# Substitutions in a nanobody against an EthD domain-containing protein

The target is an EthD domain-containing protein from leotiomyceta.

Target sequence: MASTTSPNTSQATVLYPNTDASTFDLEYYLKTHMPLVDEHWGPKGLKGWTITKYVTADGNEPKFSIAAVLTWESDAHALDALKSEAAKIVLGDIPKFSNVEPVVMLGSVIAAKGSMS

Starting nanobody, numbered sequentially along the chain: QVQLQESGGGLVQAGGSLRLSCTVSGRPLVVFYEGWFRQAAGKGREFVAAMNVYIGRTYHTDSVKGRFTISKDSAKNTMYLQMNSLKPEDTAVYYCAHSSQMGGPGGPSNYDNWGQGTQVTVSS

Predicted structure:
């Protein structure tokens, strides 16, 4: 099994809080916002992304409703993208689908293992 | 090596106005919030106002809502705090600060870079 992820890649983890007053337009997010992300950040070293919708567990609502994990070629690519004019377009679009600000964390991938199906 | 510098402080009569400026030099990595804090004599630093630099949403502590306005001139890389209807209890050293954490403006521990402060004194 060969790893498809290098330790040099970077991830941005974006978590949207789930509160009594929070709203999230998932249709807009998937059909409009993520294509906007691809358009503006794809040329800047964005390798891919995943979107997770969290579920209720043990009768408890999740603290976050939606997470996006964006994988970049490197820490430098991720930081440069966040500093670019494109970031104003991508991050400035957030109010169109979320009435809460997400938590954004950046990190280096330090280990990975591929799937063996 | 980010350097923040406040200006515009001074002595003003109650009911008056001041406009504080915060200029940035150096090469900051990533900034999500630009904010203002203040510290009255013998107290800790208290949140005054902040702006999310990408979304443009602003936050103000309750005691300054309607009186203080945070804004930014991105071309000059300068943040402002317009302070109107000043009261003696607004007397403090005012600091600008930058945070690289998103998810709300947060308290002083969320801010990575700080200016040296500018004194605002409001006389009765």
């Amino acid at each position: 099994m060969a790893s498809t992820t290098s330790p040099n890649t970077s991830q941005a983890t974006v978590l949207y809080p789930n509160t009594d007053a929070s709203t999230f337009d998932l249709e807009y997010y998937l059909k409009t916002h993520m294509p906007l992300v691809d358009e503006h950040w794809g040329p800047k070293g964005l390798k891919g992304w995943t979107i997770t919708k969290y579920v209720t567990a043990d009768g408890n609502e999740p603290k976050f409703s939606i997470a996006a994990v964006l994988t970049w070629e490197s820490d430098a690519h991720a930081l440069d993208a966040l500093k670019s004019e494109a970031a104003k377009i991508v991050l400035g679009d957030i109010p169109k689908f979320s009435n809460v600000e997400p938590v954004v964390m950046l990190g280096s991938v330090i280990a990975a293992k591929g799937s063996m199906s | 090596q980010v350097q923040l510098q406040e200006s515009g402080g001074g002595l003003v009569q109650a009911g008056g106005s001041l406009r504080l400026s915060c200029t940035v030099s150096g090469r900051p990595l990533v900034v999500f919030y630009e904010g203002w804090f203040r510290q009255a004599a013998g107290k800790g630093r208290e949140f005054v106002a902040a702006m999310n630099v990408y979304i443009g949403r602003t936050y103000h502590t309750d005691s300054v809502k309607g009186r203080f306005t945070i804004s930014k001139d991105s071309a000059k890389n300068t943040m402002y705090l317009q302070m109107n209807s000043l009261k003696p209890e607004d007397t403090a050293v005012y600091y600008c600060a930058h945070s690289s954490q998103m998810g709300g403006p947060g308290g002083p521990s969320n801010y990575d870079n700080w200016g040296q402060g500018t004194q605002v004194t409001v006389s009765s």

Every structure here, and every gain or loss in binding, is a computational estimate and not a measurement.

## The binder's CDR3 backbone

Q: What happens when the starting design, our current lead, takes Gly103→Ser in CDR3?

A: The variant is expected to be a weaker binder. The binder's Gly103 makes a backbone-to-backbone hydrogen bond with target Pro102. Serine has the same backbone groups, yet the variant has no reliable modelled pose. Perhaps the loop needs glycine's flexibility or small size here.

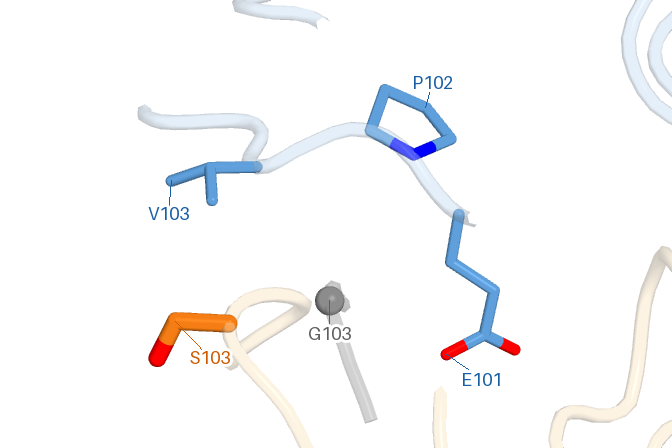
Binder Gly103→Ser beside target Glu101, Pro102 and Val103, with the old side chain in gray, the new one in orange and target residues in blue. Throughout, dashed lines are the polar contacts of just the one model drawn; the discussion ignores those that don't recur across predictions.

## The target's helices and Glu101

Q: How does the binder fare with two smaller CDR2 side chains, Asn52→Ser and Tyr54→Val?

A: The pair is predicted to be deleterious. In the current lead, Asn52 hydrogen-bonds to target Glu101 and rests against it. Binder Tyr54 lies on the target's helical Ala87, Lys88 and Leu91 and hydrogen-bonds to the backbone of Leu82. The shorter replacements may not reach these partners, but their placement is uncertain and their effects cannot be separated.

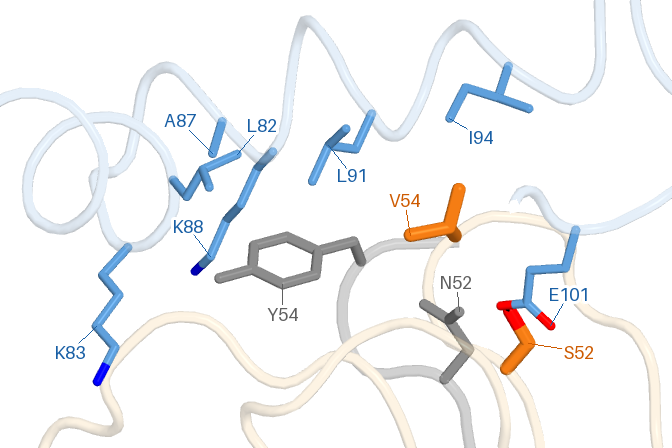
Binder Asn52→Ser and Tyr54→Val with target Leu82, Ala87, Lys88, Leu91 and Glu101.

Q: What about removing a single hydroxyl from CDR2, with Tyr59→Phe?

A: This is expected to reduce affinity. Binder Tyr59 hydrogen-bonds to target Glu101, which phenylalanine's side chain cannot do. No dependable pose emerges, but the result suggests that the bond matters in the starting interface.

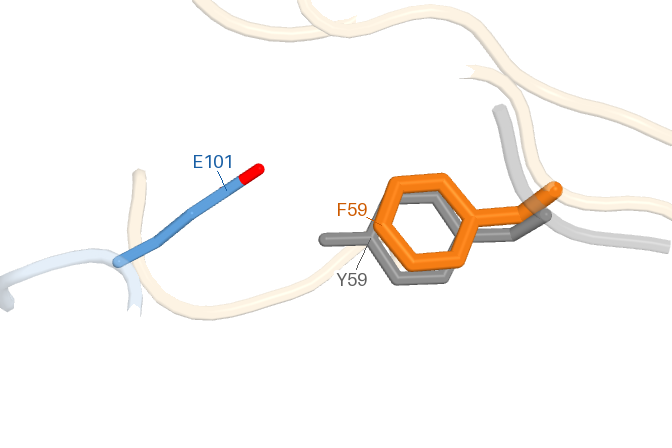
Binder Tyr59→Phe beside target Glu101.

Q: And if CDR2 takes Tyr54→Met and Tyr59→Arg together?

A: By the model, the variant is far less likely to bind. It gives up both the ring that lies on the target's helical patch and a hydroxyl that bonds to target Glu101. Arginine could in principle pair with that glutamate, but the modelled complex is too uncertain to show it. Either substitution could be responsible.

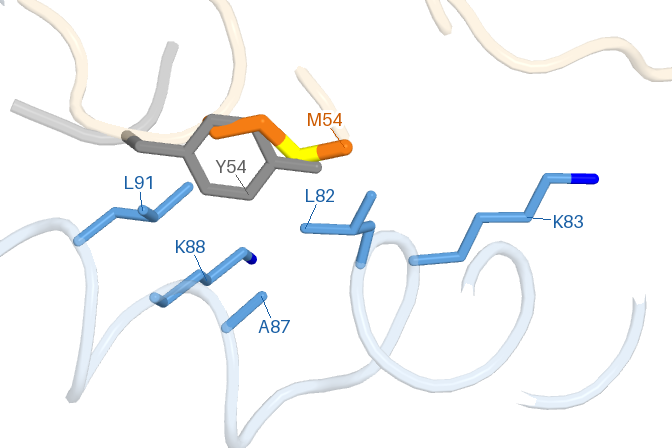
Binder Tyr54→Met among target Leu82, Lys83, Ala87, Lys88 and Leu91.

Q: What do Asn52→Tyr and Ile55→Pro do in the same loop?

A: They are predicted to be severely damaging. Binder Ile55 sits against target Ile94, Pro95 and Glu101, while Asn52 bonds to that same glutamate. Tyrosine may be too bulky for the asparagine's place, and proline restricts the backbone and removes its amide hydrogen. Both explanations are inferences, since the variant finds no convincing pose.

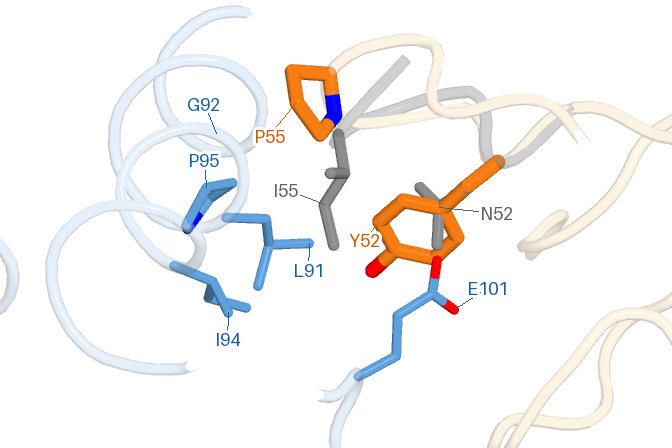
Binder Asn52→Tyr and Ile55→Pro, laid onto the earlier design's pose, near target Ile94, Pro95 and Glu101.

Q: What does a positive charge in CDR1, from Tyr33→Lys, bring?

A: A weaker binder is expected. Tyr33 is another of the binder's hydrogen-bond partners for target Glu101. Lysine offers the complementary charge, but no trustworthy arrangement is found. A rigid ring may position its donor better than a flexible chain does.

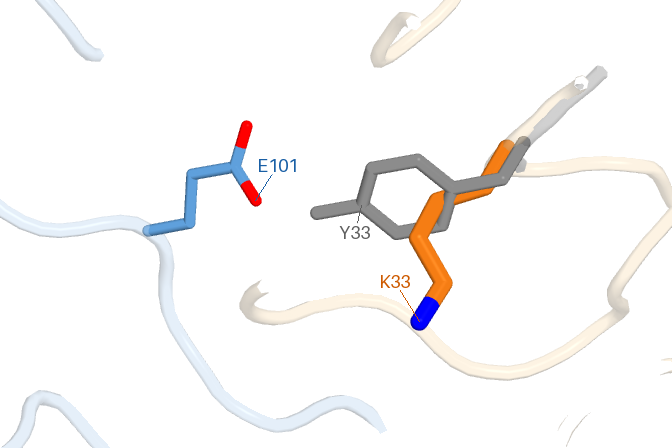
Binder Tyr33→Lys beside target Glu101.

## CDR3 and the target around Pro102

Q: How do Ile55→Thr in CDR2 and Met102→Val in CDR3 perform together?

A: They are expected to reduce affinity. Binder Met102 lies across target Pro102 and Val104, where a loop runs into a strand. Valine has less reach, and threonine offers target Ile94 and Pro95 less nonpolar surface than Ile55 does. Packing may suffer at either site, though the variant's own contacts are unresolved.

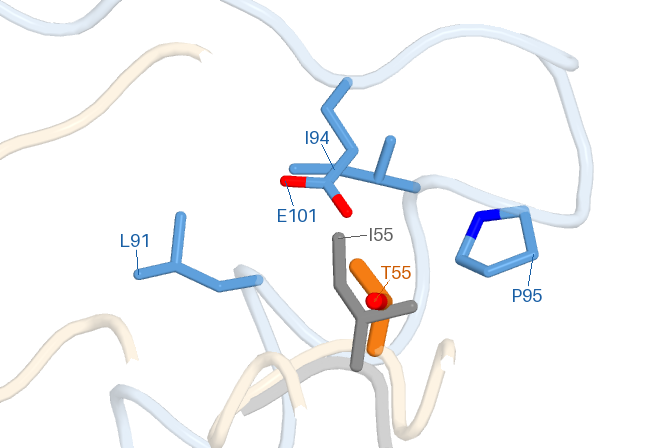
Binder Ile55→Thr near target Leu91, Ile94, Pro95 and Glu101.

Q: What follows from Phe32→Leu in CDR1 with Gly103→Lys in CDR3?

A: The combination is predicted to be strongly deleterious, so the starting design remains the current lead. Binder Phe32 rests on target Val104, and leucine may cover it less well. Lysine adds a long side chain where the binder's backbone meets target Pro102. Crowding there would fit the serine result, but there is no reliable structure to confirm it.

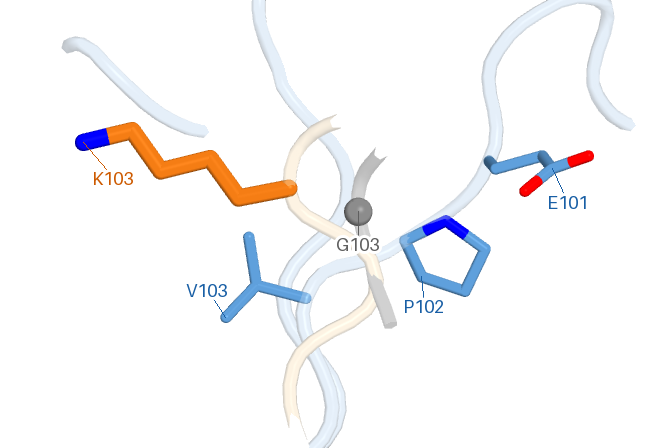
Binder Gly103→Lys beside target Glu101, Pro102 and Val103.

Q: What about the neighbouring CDR3 glycine, with Gly104→Gln?

A: This is predicted to be beneficial, and the variant becomes the current lead. Binder Gly104 only grazes target Glu101, and the glutamine keeps no consistent contact with the target. The backbone bond between binder Gly103 and target Pro102 also disappears. The contacts do not explain the gain.

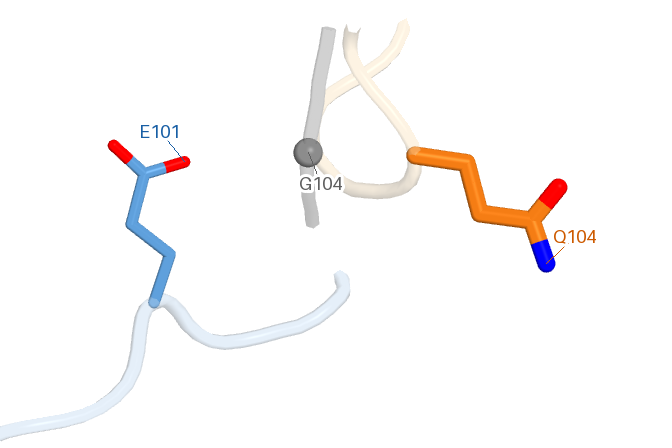
Binder Gly104→Gln shown with target Glu101.

Q: With Gln104 carried forward, what do Ile55→Val in CDR2 and Gly103→Asn in CDR3 do?

A: The result is expected to be a much weaker binder. Valine trims a carbon from the side chain facing target Ile94 and Pro95. Binder Gly103 only brushes target Pro102 in the current lead, yet once again a variant replacing it cannot be placed with confidence. The glycine may matter for loop shape, although Val55 could share the cost.

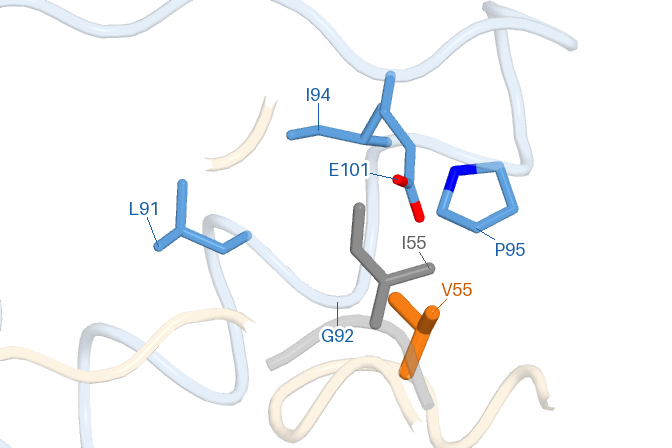
Binder Ile55→Val near target Gly92, Ile94, Pro95 and Glu101.

## CDR2 across the target's helices and loop

Q: What if the binder's position 55 becomes aromatic, through Ile55→Tyr?

A: This is expected to enhance affinity greatly, and Tyr55 joins Gln104 in the current lead. The tyrosine keeps isoleucine's contacts with target Ile94, Pro95 and Glu101, extends to Gly92 and adds a hydrogen bond to Glu101. A broad ring with a polar tip seems well matched to a nonpolar patch beside a carboxylate.

Other parts of the interface respond too. Binder Arg57 now lies against target Asn99 and forms a salt bridge with Glu101, and binder Gly103 regains its backbone bond to target Pro102.

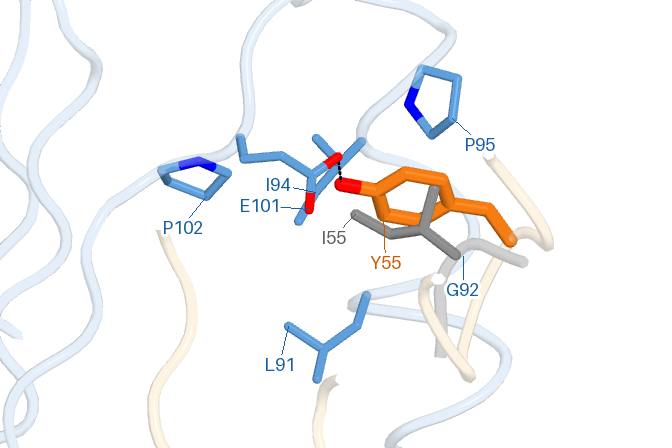
Binder Ile55→Tyr among target Gly92, Ile94, Pro95 and Glu101.

Q: Next door in CDR2, how does Tyr54→Leu fare?

A: It is predicted to be highly damaging. Leucine is hydrophobic, but it lacks tyrosine's hydroxyl and flat face. The variant has no clear pose, so we can only infer that it misses the bond to the backbone of target Leu82, the fit against Ala87, Lys88 and Leu91, or both. This agrees with the variants carrying Val54 and Met54.

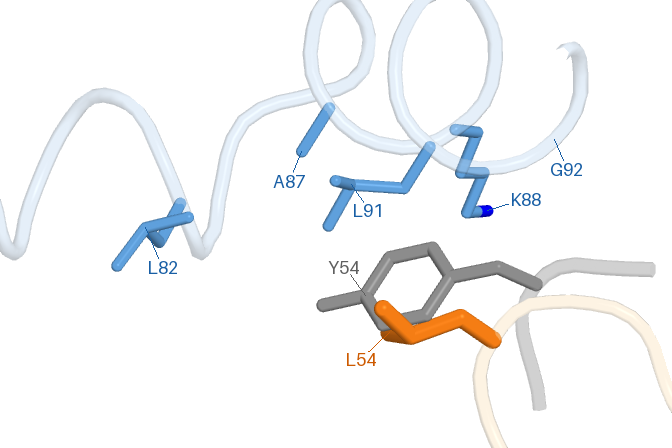
Binder Tyr54→Leu with target Leu82, Ala87, Lys88 and Leu91.

Q: What happens when Arg57→Lys exchanges one positive CDR2 residue for another?

A: The model makes this variant far less likely to bind. Besides its salt bridge to target Glu101, Arg57 hydrogen-bonds to the backbones of target Ser98 and Asn99 and leans on Asn99. Lysine only skims Asn99 and Glu101, and binder Tyr55 loses contact with target Ile94. Charge alone appears insufficient, probably because arginine's branched guanidinium group can reach several acceptors at once.

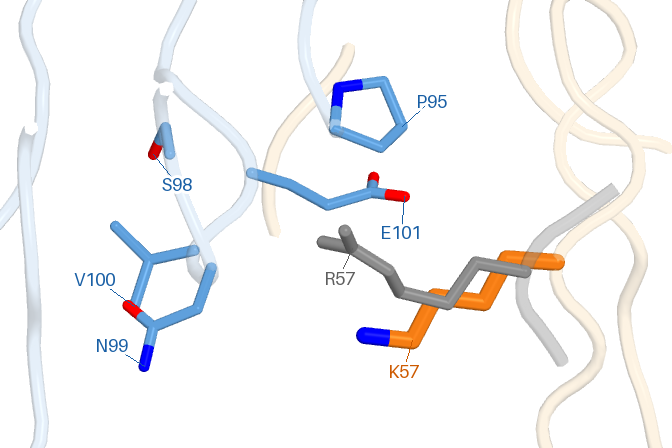
Binder Arg57→Lys beside target Ser98, Asn99, Val100 and Glu101.

## The CDR1 edge and the CDR2 side chains around target Glu101

Q: What comes of Leu29→Gly in CDR1 combined with Tyr59→Phe in CDR2?

A: The pair is predicted to be advantageous, and both substitutions enter the current lead. Binder Leu29, which lies against target Lys83 in the starting design, has no persistent contact by this stage, and Gly29 makes only a glancing one with Lys83. Phe59 keeps tyrosine's packing against target Glu101 without the hydrogen bond. Binder Arg57 also loses its bond to the backbone of target Asn99.

These contacts do not account for the improvement. Tyr59→Phe alone is predicted to be deleterious in the starting design. Its hydroxyl may matter less now that Tyr55 and Arg57 engage the glutamate, or Gly29 may outweigh the loss.

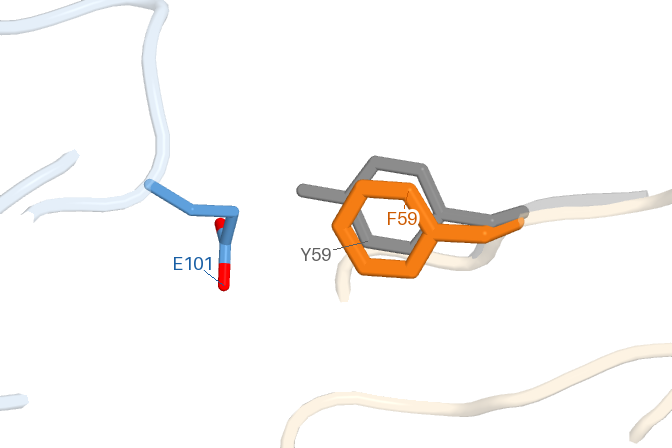
Binder Tyr59→Phe next to target Glu101.

Q: On this background, what does Tyr55→Leu do in CDR2?

A: It is expected to reduce affinity sharply. Leucine still meets target Gly92, Pro95 and Glu101, but loses Ile94 and the hydrogen bond to Glu101. Binder Arg57 gives up its bond to target Ser98 and its packing against Asn99. A new contact between binder Met102 and target Glu101 apparently does not compensate.

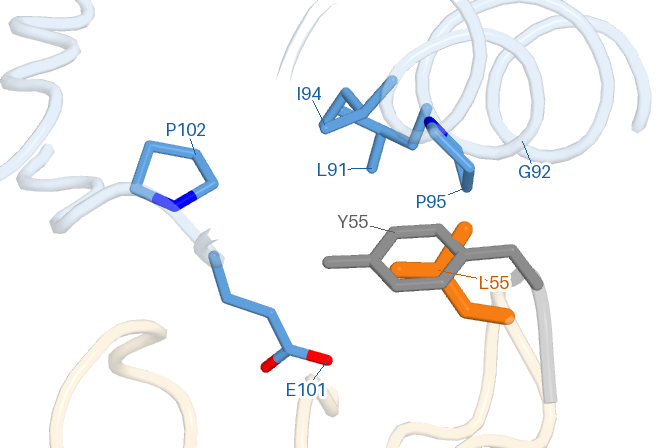
Binder Tyr55→Leu near target Gly92, Ile94, Pro95 and Glu101.

Q: And a hydrophobic residue further along CDR2, with Arg57→Ile?

A: A far weaker binder is expected. Isoleucine's side chain can form neither the salt bridge to target Glu101 nor the hydrogen bond to the backbone of Ser98. The variant's placement is unresolved, but together with the lysine result it suggests that this target loop favors both arginine's charge and its shape.

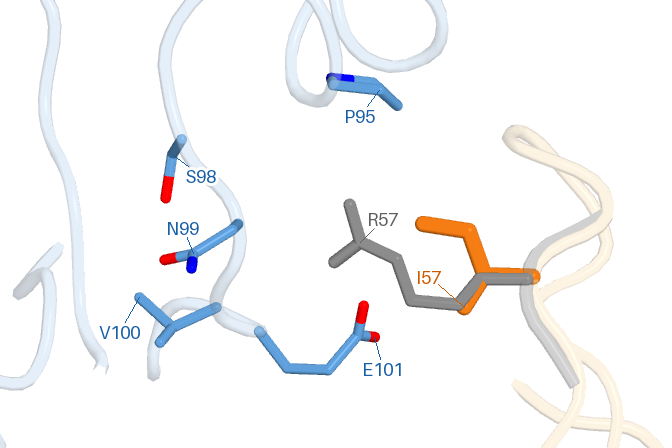
Binder Arg57→Ile, laid onto the earlier design's pose, with target Ser98, Asn99, Val100 and Glu101.

Q: How does a flexible side chain serve in CDR2, with Tyr55→Met?

A: The substitution is predicted to be deleterious, and the current lead keeps Tyr55. Methionine holds on to target Ile94 and Pro95 but loses Gly92 and Glu101, while binder Arg57 gains a bond to the backbone of target Val100. Like isoleucine and leucine, methionine supplies packing without a hydroxyl, which suggests that tyrosine's advantage lies in offering both.

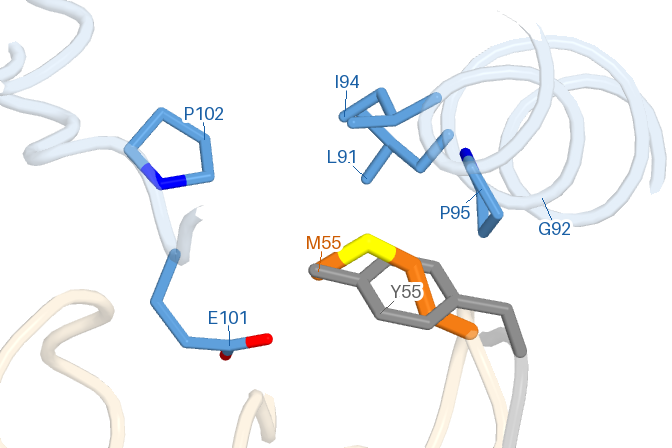
Binder Tyr55→Met among target Gly92, Ile94, Pro95 and Glu101.

## The whole interface

The best design overall carries Leu29→Gly, Ile55→Tyr, Tyr59→Phe and Gly104→Gln. It is expected to be a much stronger binder than the starting design, and its interface is modelled with confidence.

Final sequence: QVQLQESGGGLVQAGGSLRLSCTVSGRPGVVFYEGWFRQAAGKGREFVAAMNVYYGRTFHTDSVKGRFTISKDSAKNTMYLQMNSLKPEDTAVYYCAHSSQMGQPGGPSNYDNWGQGTQVTVSS

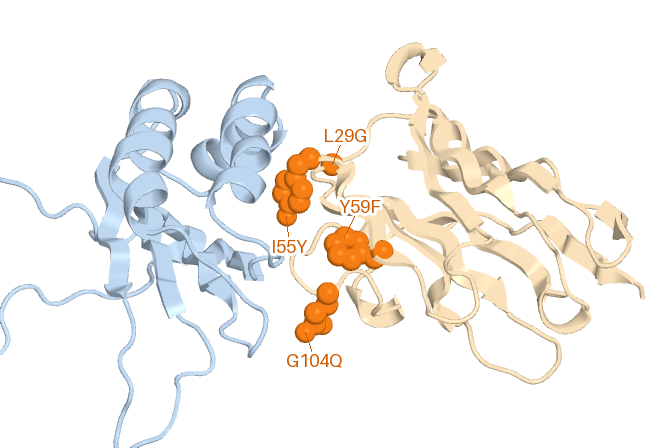
The whole final complex, with the target in pale blue, the binder in pale orange and the side chains that differ from the start as orange spheres.

The predictions favor a binder that surrounds target Glu101 with hydrogen-bond donors and covers the helical surface beside it. CDR2 carries most of this interface. Tyrosine is preferred at binder position 54, for the patch around target Leu91 and the backbone of Leu82, and at position 55, to span target Ile94, Pro95 and Glu101. Position 57 favors arginine, which engages both the glutamate and the target's loop backbone. Binder Tyr33 and Asn52 supply further donors, and phenylalanine can serve at 59, at least alongside the other final substitutions.

On the flanks, the modelled interface keeps nonpolar binder residues: Val30 against target Leu82 and Lys83, and Met102 against target Pro102 and Val104. The predictions also favor glycine at binder position 103 and, for reasons the contacts leave open, glutamine at 104. They argue against adding a side chain at 103, exchanging the tyrosines at 54 or 55 for aliphatic residues, making 57 hydrophobic, or relying on lysine's charge to replace Tyr33 or Arg57.